Client: The target is mitochondrial ATP-dependent Clp protease proteolytic subunit 1 from Caenorhabditis elegans: IPFVIDNEGKGERTYDIYSRLLRDRIVCLMTPVDDFIASALIAQLLFLQSESGKKPIHMYINSPGGSVTAGLAIYDTIQMISAPVSTWVIGQASSMGSLLLCAGEKGMRSALPNSRIMVHQPSGGAQGTCSDIVIRAEEITRLKRRLNEIYVHHTGMSYDEIEKTLDRDRFMSAHEALKFGLVDQIETHNGSMPSD

The starting design is an 81-residue minibinder: MSRLVRLMARLLRRLGITDAQVRRVMRRYNRMAKGKSPSTQKKILFLLIARAVLVYQPGAFDPGYRRDFLERIDDKLDELA

Here is the predicted structure of the unmutated complex.
Amino acid sequence: IPFVIDNEGKGERTYDIYSRLLRDRIVCLMTPVDDFIASALIAQLLFLQSESGKKPIHMYINSPGGSVTAGLAIYDTIQMISAPVSTWVIGQASSMGSLLLCAGEKGMRSALPNSRIMVHQPSGGAQGTCSDIVIRAEEITRLKRRLNEIYVHHTGMSYDEIEKTLDRDRFMSAHEALKFGLVDQIETHNGSMPSD
Amino acid sequence: MSRLVRLMARLLRRLGITDAQVRRVMRRYNRMAKGKSPSTQKKILFLLIARAVLVYQPGAFDPGYRRDFLERIDDKLDELA
Repeated sequence: IPFVIDNEGKGERTYDIYSRLLRDRIVCLMTPVDDFIASALIAQLLFLQSESGKKPIHMYINSPGGSVTAGLAIYDTIQMISAPVSTWVIGQASSMGSLLLCAGEKGMRSALPNSRIMVHQPSGGAQGTCSDIVIRAEEITRLKRRLNEIYVHHTGMSYDEIEKTLDRDRFMSAHEALKFGLVDQIETHNGSMPSD
Repeated sequence: MSRLVRLMARLLRRLGITDAQVRRVMRRYNRMAKGKSPSTQKKILFLLIARAVLVYQPGAFDPGYRRDFLERIDDKLDELA
């Protein structure tokens, strides 16, 4: 793990980069979403909330997504805490990554110009007796509805529009994600360069 | 608070923390939160939940990071005691 050297007036201290980022209220989702990453992010979010319920937390996202239930655990935590969570996509925010991207505080959700965003419905499978298959199908249908409702809430699009868009993998540029309502701005440092 | 405590307990179980471990966390919460303001009770709860993740799911973190993070949590808990 990379580290930085920081002088704090009492001598030299060495931090790994992630310990330094946490001190700056920065958390990173830079892997697929699983229970381990969800655990780490949740611990970080709750700790930062306990330090300040008012200062923004900055979540940087470069993720293909992953576990729906792990992602929903992170989502619930973001919605529960009072500190605003500013979200940023760098590289990609796909599947559960895109859900967490749009879950940031309204007005504080950003995409870098070359980032890619993707939305789709959840996938799954089932084996067993007829009853086992029905139980599993009903559960994924409930998850699909809940995930669609979350996108409706954060984009303002109708449920029918969200359901149709997510029926198949829908890949978006940063500009398309902005128009869709997944982010609020596209961040550039090229103030003098024309975009056209 | 009791709704928030139940929500947090459910969150820990979703992350794979056992019922026995969750009960241990909640007993410590009940002891520390006694007599505290609602704002302080919420801080204690969130710190203990974060601590439980670090203690019971150590593989989620690099060992050096985990050690530093636990120290910060414990320092905050000591301030609130």

How does it sit on the target?

Consultant: The structures and binding effects all come from evaluating computer-modelled interfaces, not from measurement. The binder's first helix lays leucines against target Ser39, Ile42 and Met80. Its third helix covers target Ala43, Leu46 and Phe47, and the following loop reaches target Ser39 and Ala40. From the fourth helix, Tyr65, Phe69 and Arg72 meet a target patch that includes Tyr18, Leu22, Arg23 and Phe47.

Client: What does p.Arg72Thr do to the binder?

Consultant: It is predicted to destabilize the complex. Threonine still touches target Phe47 and removes a positive charge near target Arg23, but gives up packing against that arginine and a salt bridge to target Glu51. Those losses may outweigh the relief from repulsion.

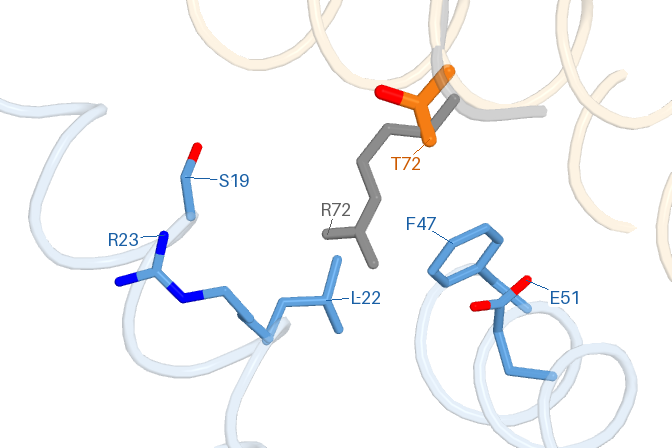
Binder p.Arg72Thr is shown with the old side chain gray, the new one orange, and target residues including Arg23, Phe47 and Glu51 blue. Throughout, dashed lines are the polar contacts of just the one model drawn; the text goes by what most predictions agree on, which may be fewer bonds.

Client: And p.Phe69Leu, in the same helix?

Consultant: This variant is expected to be a weaker binder. Phenylalanine spans target Leu22, Ala43, Gln44 and Phe47, whereas leucine reaches only Leu22 and Phe47. The smaller side chain probably underfills the site.

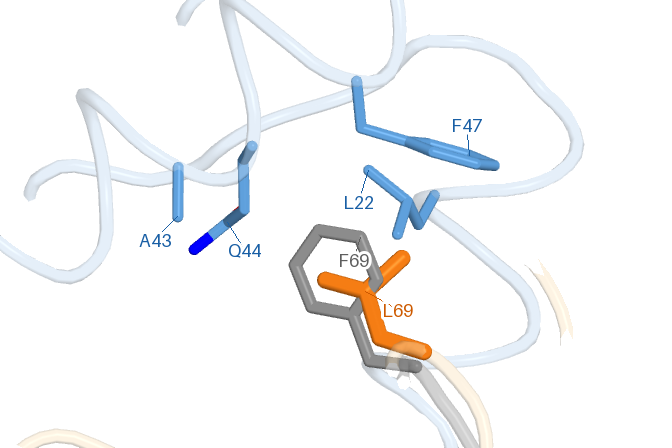
Binder p.Phe69Leu appears among target Leu22, Ala43, Gln44 and Phe47.

Client: What about p.Asp62Ser, in the loop?

Consultant: It comes out behind in the prediction. Serine replaces a like-charge encounter with target Asp16 with a hydrogen bond and touches target Val4. That looks favorable, so the cost may lie elsewhere, as binder Met8, Val53 and Phe69 lose some packing.

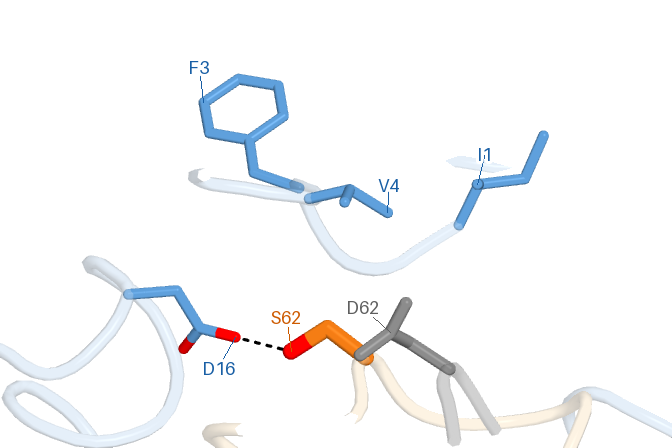
Binder p.Asp62Ser is drawn with target Val4 and Asp16.

Client: How does p.Gln57Tyr fare?

Consultant: It is expected to hurt considerably. This loop position trades its hydrogen bond to target Ser39 for packing against target Phe36 and Ser39. The rigid ring may fit awkwardly, though the contacts do not explain so large a drop.

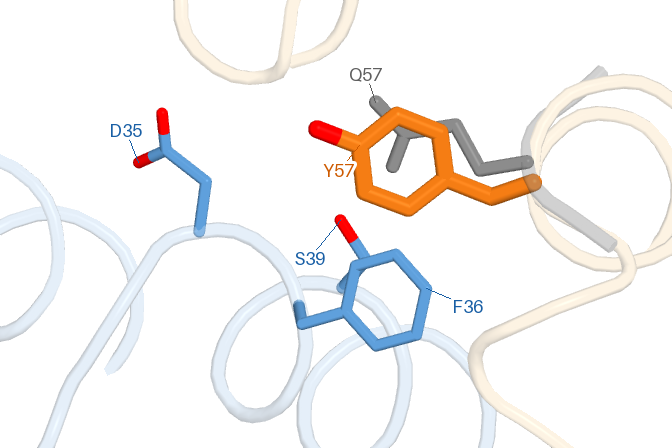
Binder p.Gln57Tyr appears beside target Asp35, Phe36 and Ser39.

Client: And nearby p.Gly59Glu?

Consultant: It is predicted to stabilize the complex, displacing the start as the best design so far. Glycine has no lasting target contact, while glutamate rests against target Phe36, plausibly using the nonpolar stem of its side chain. Glu59 carries forward.

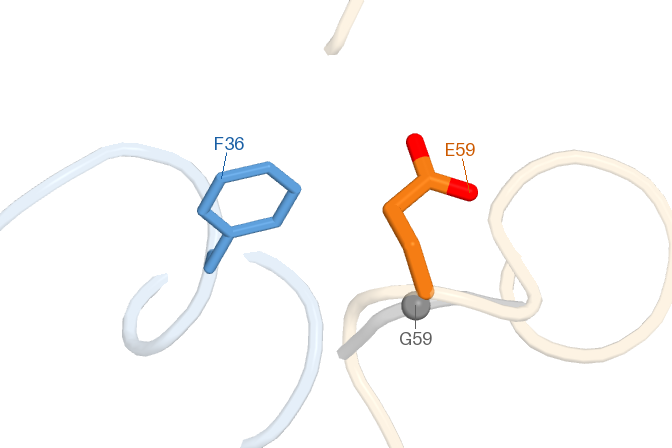
Binder p.Gly59Glu is shown with target Phe36.

Client: What happens with p.Arg14Gln/p.Ala20Pro/p.Arg72Thr?

Consultant: The prediction is about level with the best design so far, so none is kept. In the first helix, Gln14 loses arginine's hydrogen bond to the backbone of target Thr69. Position 20, in the second helix, stays off the interface, and Thr72 again retains only target Phe47. Since p.Arg72Thr alone comes out behind, something may compensate here, but its identity is unclear.

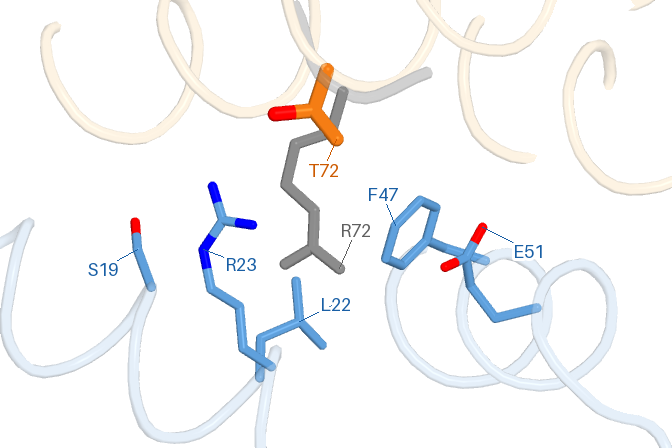
Binder p.Arg72Thr is drawn with target Arg23, Phe47 and Glu51.

Client: And p.Phe46Tyr/p.Phe69Thr/p.Arg72Trp?

Consultant: This variant falls far behind in the prediction. The original residues cover target Leu22, Leu46, Phe47 and Met80, among others. The variant cannot be placed reliably on the target, so its contacts are unknown and no single replacement can be blamed.

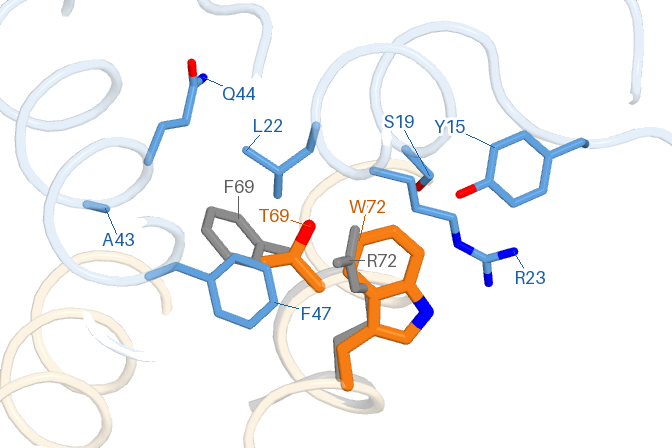
Binder p.Phe69Thr/p.Arg72Trp appears with target Leu22, Arg23, Gln44 and Phe47.

Client: What does p.Gln57Arg do?

Consultant: Predicted binding hardly changes, and glutamine stays. Arginine only grazes target Ser39, so the hydrogen bond there seems dispensable. That suggests tyrosine's penalty has more to do with shape than with the lost bond.

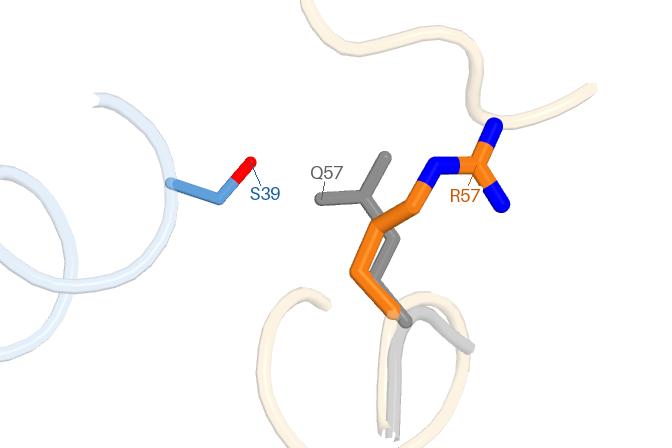
Binder p.Gln57Arg is shown beside target Ser39.

Client: How about p.Phe69Ile?

Consultant: A much weaker binder is expected. Like leucine, isoleucine keeps target Leu22 and Phe47 but loses Ala43 and Gln44. Its branching next to the backbone may further disturb the fit, and binder Leu15 and Leu47 also lose packing.

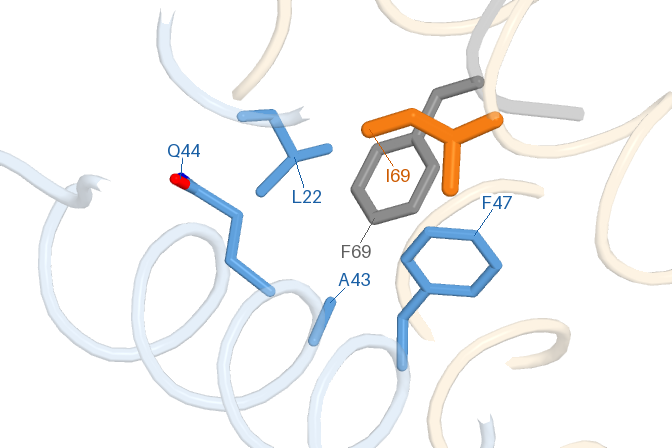
Binder p.Phe69Ile appears among target Leu22, Ala43, Gln44 and Phe47.

Client: And p.Tyr65Asn, one helical turn away?

Consultant: It is predicted to destabilize the complex. Tyrosine lies against target Tyr18 and Ser19 and hydrogen-bonds to target Gln44. Asparagine instead bonds to Ser19 and touches target Ile5 and Tyr15, while binder Phe61 also engages Ile5. This rearrangement may be less favorable.

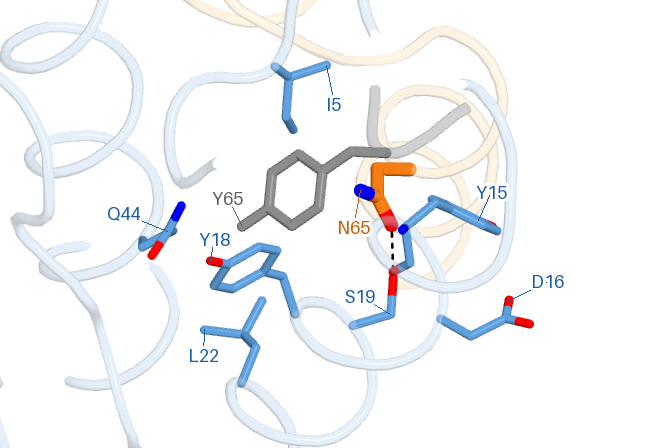
Binder p.Tyr65Asn is drawn with target Ile5, Tyr15, Tyr18, Ser19 and Gln44.

Client: What about p.Phe46Ile, in the third helix?

Consultant: It is expected to hurt substantially. Isoleucine keeps target Leu46 and Gln49 but exchanges Met80 for Ser50, and binder Leu47 loses target Phe47. The broad aromatic ring probably supports the surrounding packing better.

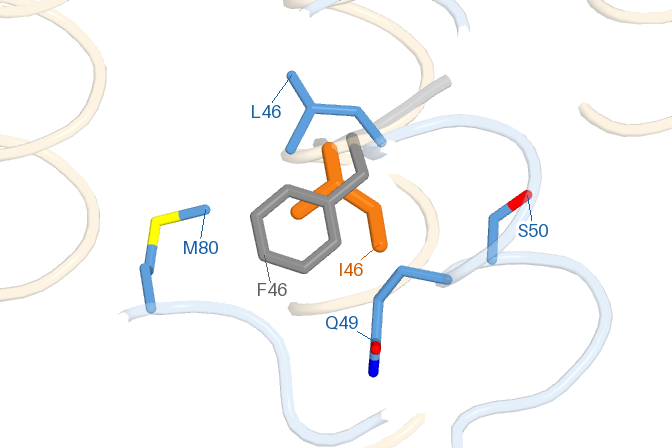
Binder p.Phe46Ile appears with target Leu46, Gln49, Ser50 and Met80.

Client: And p.Val53Ile, further along that helix?

Consultant: It comes out slightly ahead in the prediction and joins Glu59 in the best design so far. Isoleucine retains target Ser39 and Ala43 and also reaches Ile42, so its extra carbon plausibly fills a small hydrophobic gap.

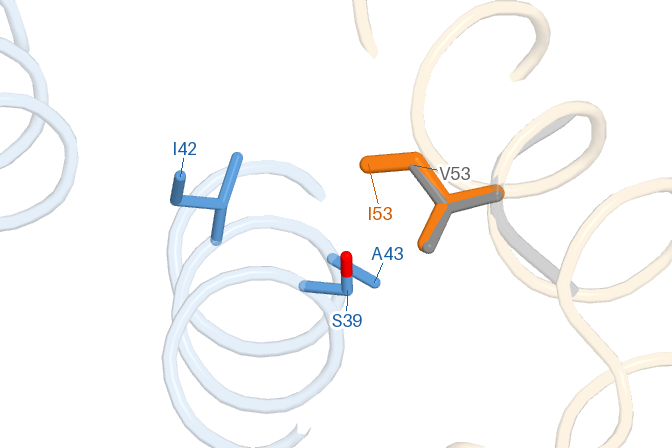
Binder p.Val53Ile is shown against target Ser39, Ile42 and Ala43.

Client: How does p.Leu15Gln/p.Ile53Ser/p.Tyr65Leu compare?

Consultant: It is expected to be a weaker binder. Gln15, in the first helix, hydrogen-bonds to target Ser39 but loses target Ile42. Ser53 also loses Ile42 and only brushes target Ser39 and Ala43. Leu65 keeps target Tyr18 and Ser19, exchanging the bond to target Gln44 for a backbone hydrogen bond with target Asp16. Reduced packing on Ile42 may matter, but the replacements are not separated.

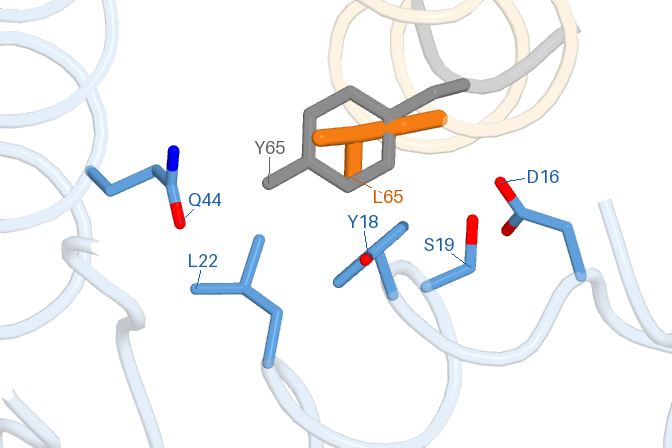
Binder p.Tyr65Leu is drawn with target Asp16, Tyr18, Ser19 and Gln44.

Client: What about p.Lys43Arg, in the third helix?

Consultant: The prediction is essentially unchanged, so lysine stays. Lysine scarcely reaches target Ser50, while arginine hydrogen-bonds to its backbone. Competition from water may leave that bond worth little.

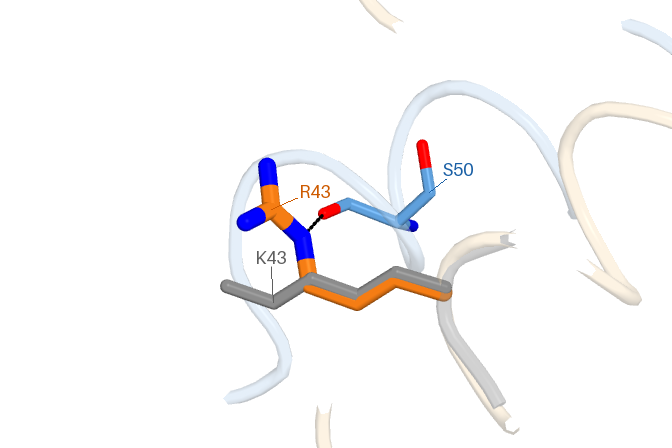
Binder p.Lys43Arg appears beside target Ser50.

Client: And p.Tyr65Ala?

Consultant: It is expected to make little difference and is not kept. Alanine loses target Tyr18 and the bond to Gln44, and merely skims target Asp16 and Ser19. The ring thus seems dispensable, suggesting that asparagine's penalty reflects what it introduces.

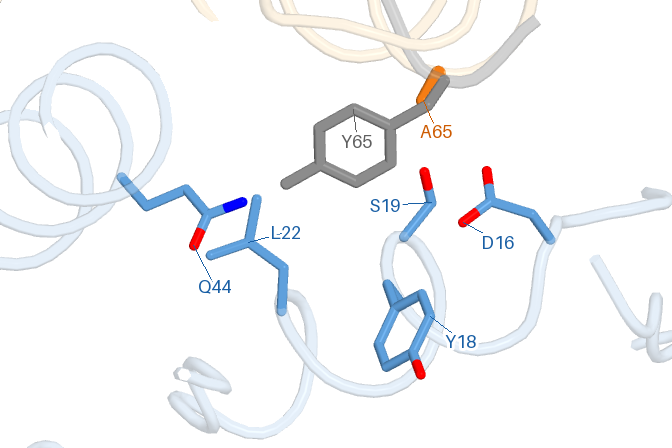
Binder p.Tyr65Ala is shown with target Asp16, Tyr18, Ser19 and Gln44.

Client: What happens with p.Ser37Thr/p.Pro38Ile/p.Ile49Gly?

Consultant: Together they are predicted to stabilize the complex, and all are kept. Positions 37 and 38, where a loop enters the third helix, have no persistent target contact before or after. Gly49 largely gives up isoleucine's packing against target Leu46. Meanwhile, binder Lys43 and Phe46 engage target Ser50, and binder Ala50 reaches target Phe47. The helix may settle differently, but no replacement can be credited alone.

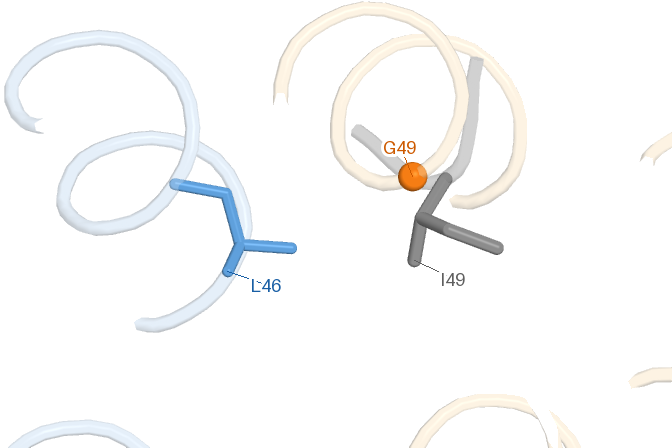
Binder p.Ile49Gly appears beside target Leu46.

Client: Which design is best overall?

Consultant: The one carrying p.Ser37Thr/p.Pro38Ile/p.Ile49Gly/p.Val53Ile/p.Gly59Glu comes out far ahead of the start in the prediction, with a confidently modelled interface. Its sequence is: MSRLVRLMARLLRRLGITDAQVRRVMRRYNRMAKGKTISTQKKILFLLGARAILVYQPEAFDPGYRRDFLERIDDKLDELA

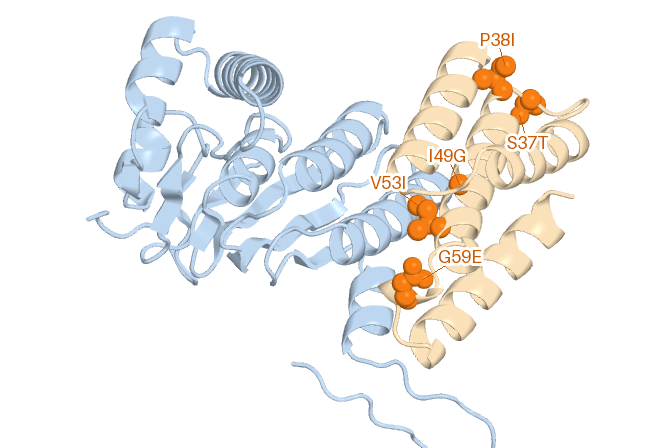
The whole final complex shows the target pale blue, the binder pale orange, and side chains that differ from the start as orange spheres.

Client: So what does this target want from a binder?

Consultant: The predictions favor well-fitted hydrophobic packing along the target helix running from Phe36 to Ser50. Binder Phe69 belongs against target Leu22, Ala43, Gln44 and Phe47, and binder Phe46 against target Leu46 and Gln49. Isoleucine is slightly preferred to valine at binder position 53, reaching target Ile42, and glutamate is preferred to glycine at 59, reaching target Phe36. Binder Thr37, Ile38 and Gly49 are favored as a set, while Arg72 and Asp62 are worth retaining despite nearby like charges.

In the binder, the predictions argue against aliphatic substitutes for either of those phenylalanines, tyrosine at 57, asparagine at 65, and polar residues at 15 and 53 combined with Leu65. Individual hydrogen bonds from positions 43, 57 and 65 seem to count for little, so the predictions favor securing the hydrophobic fit first.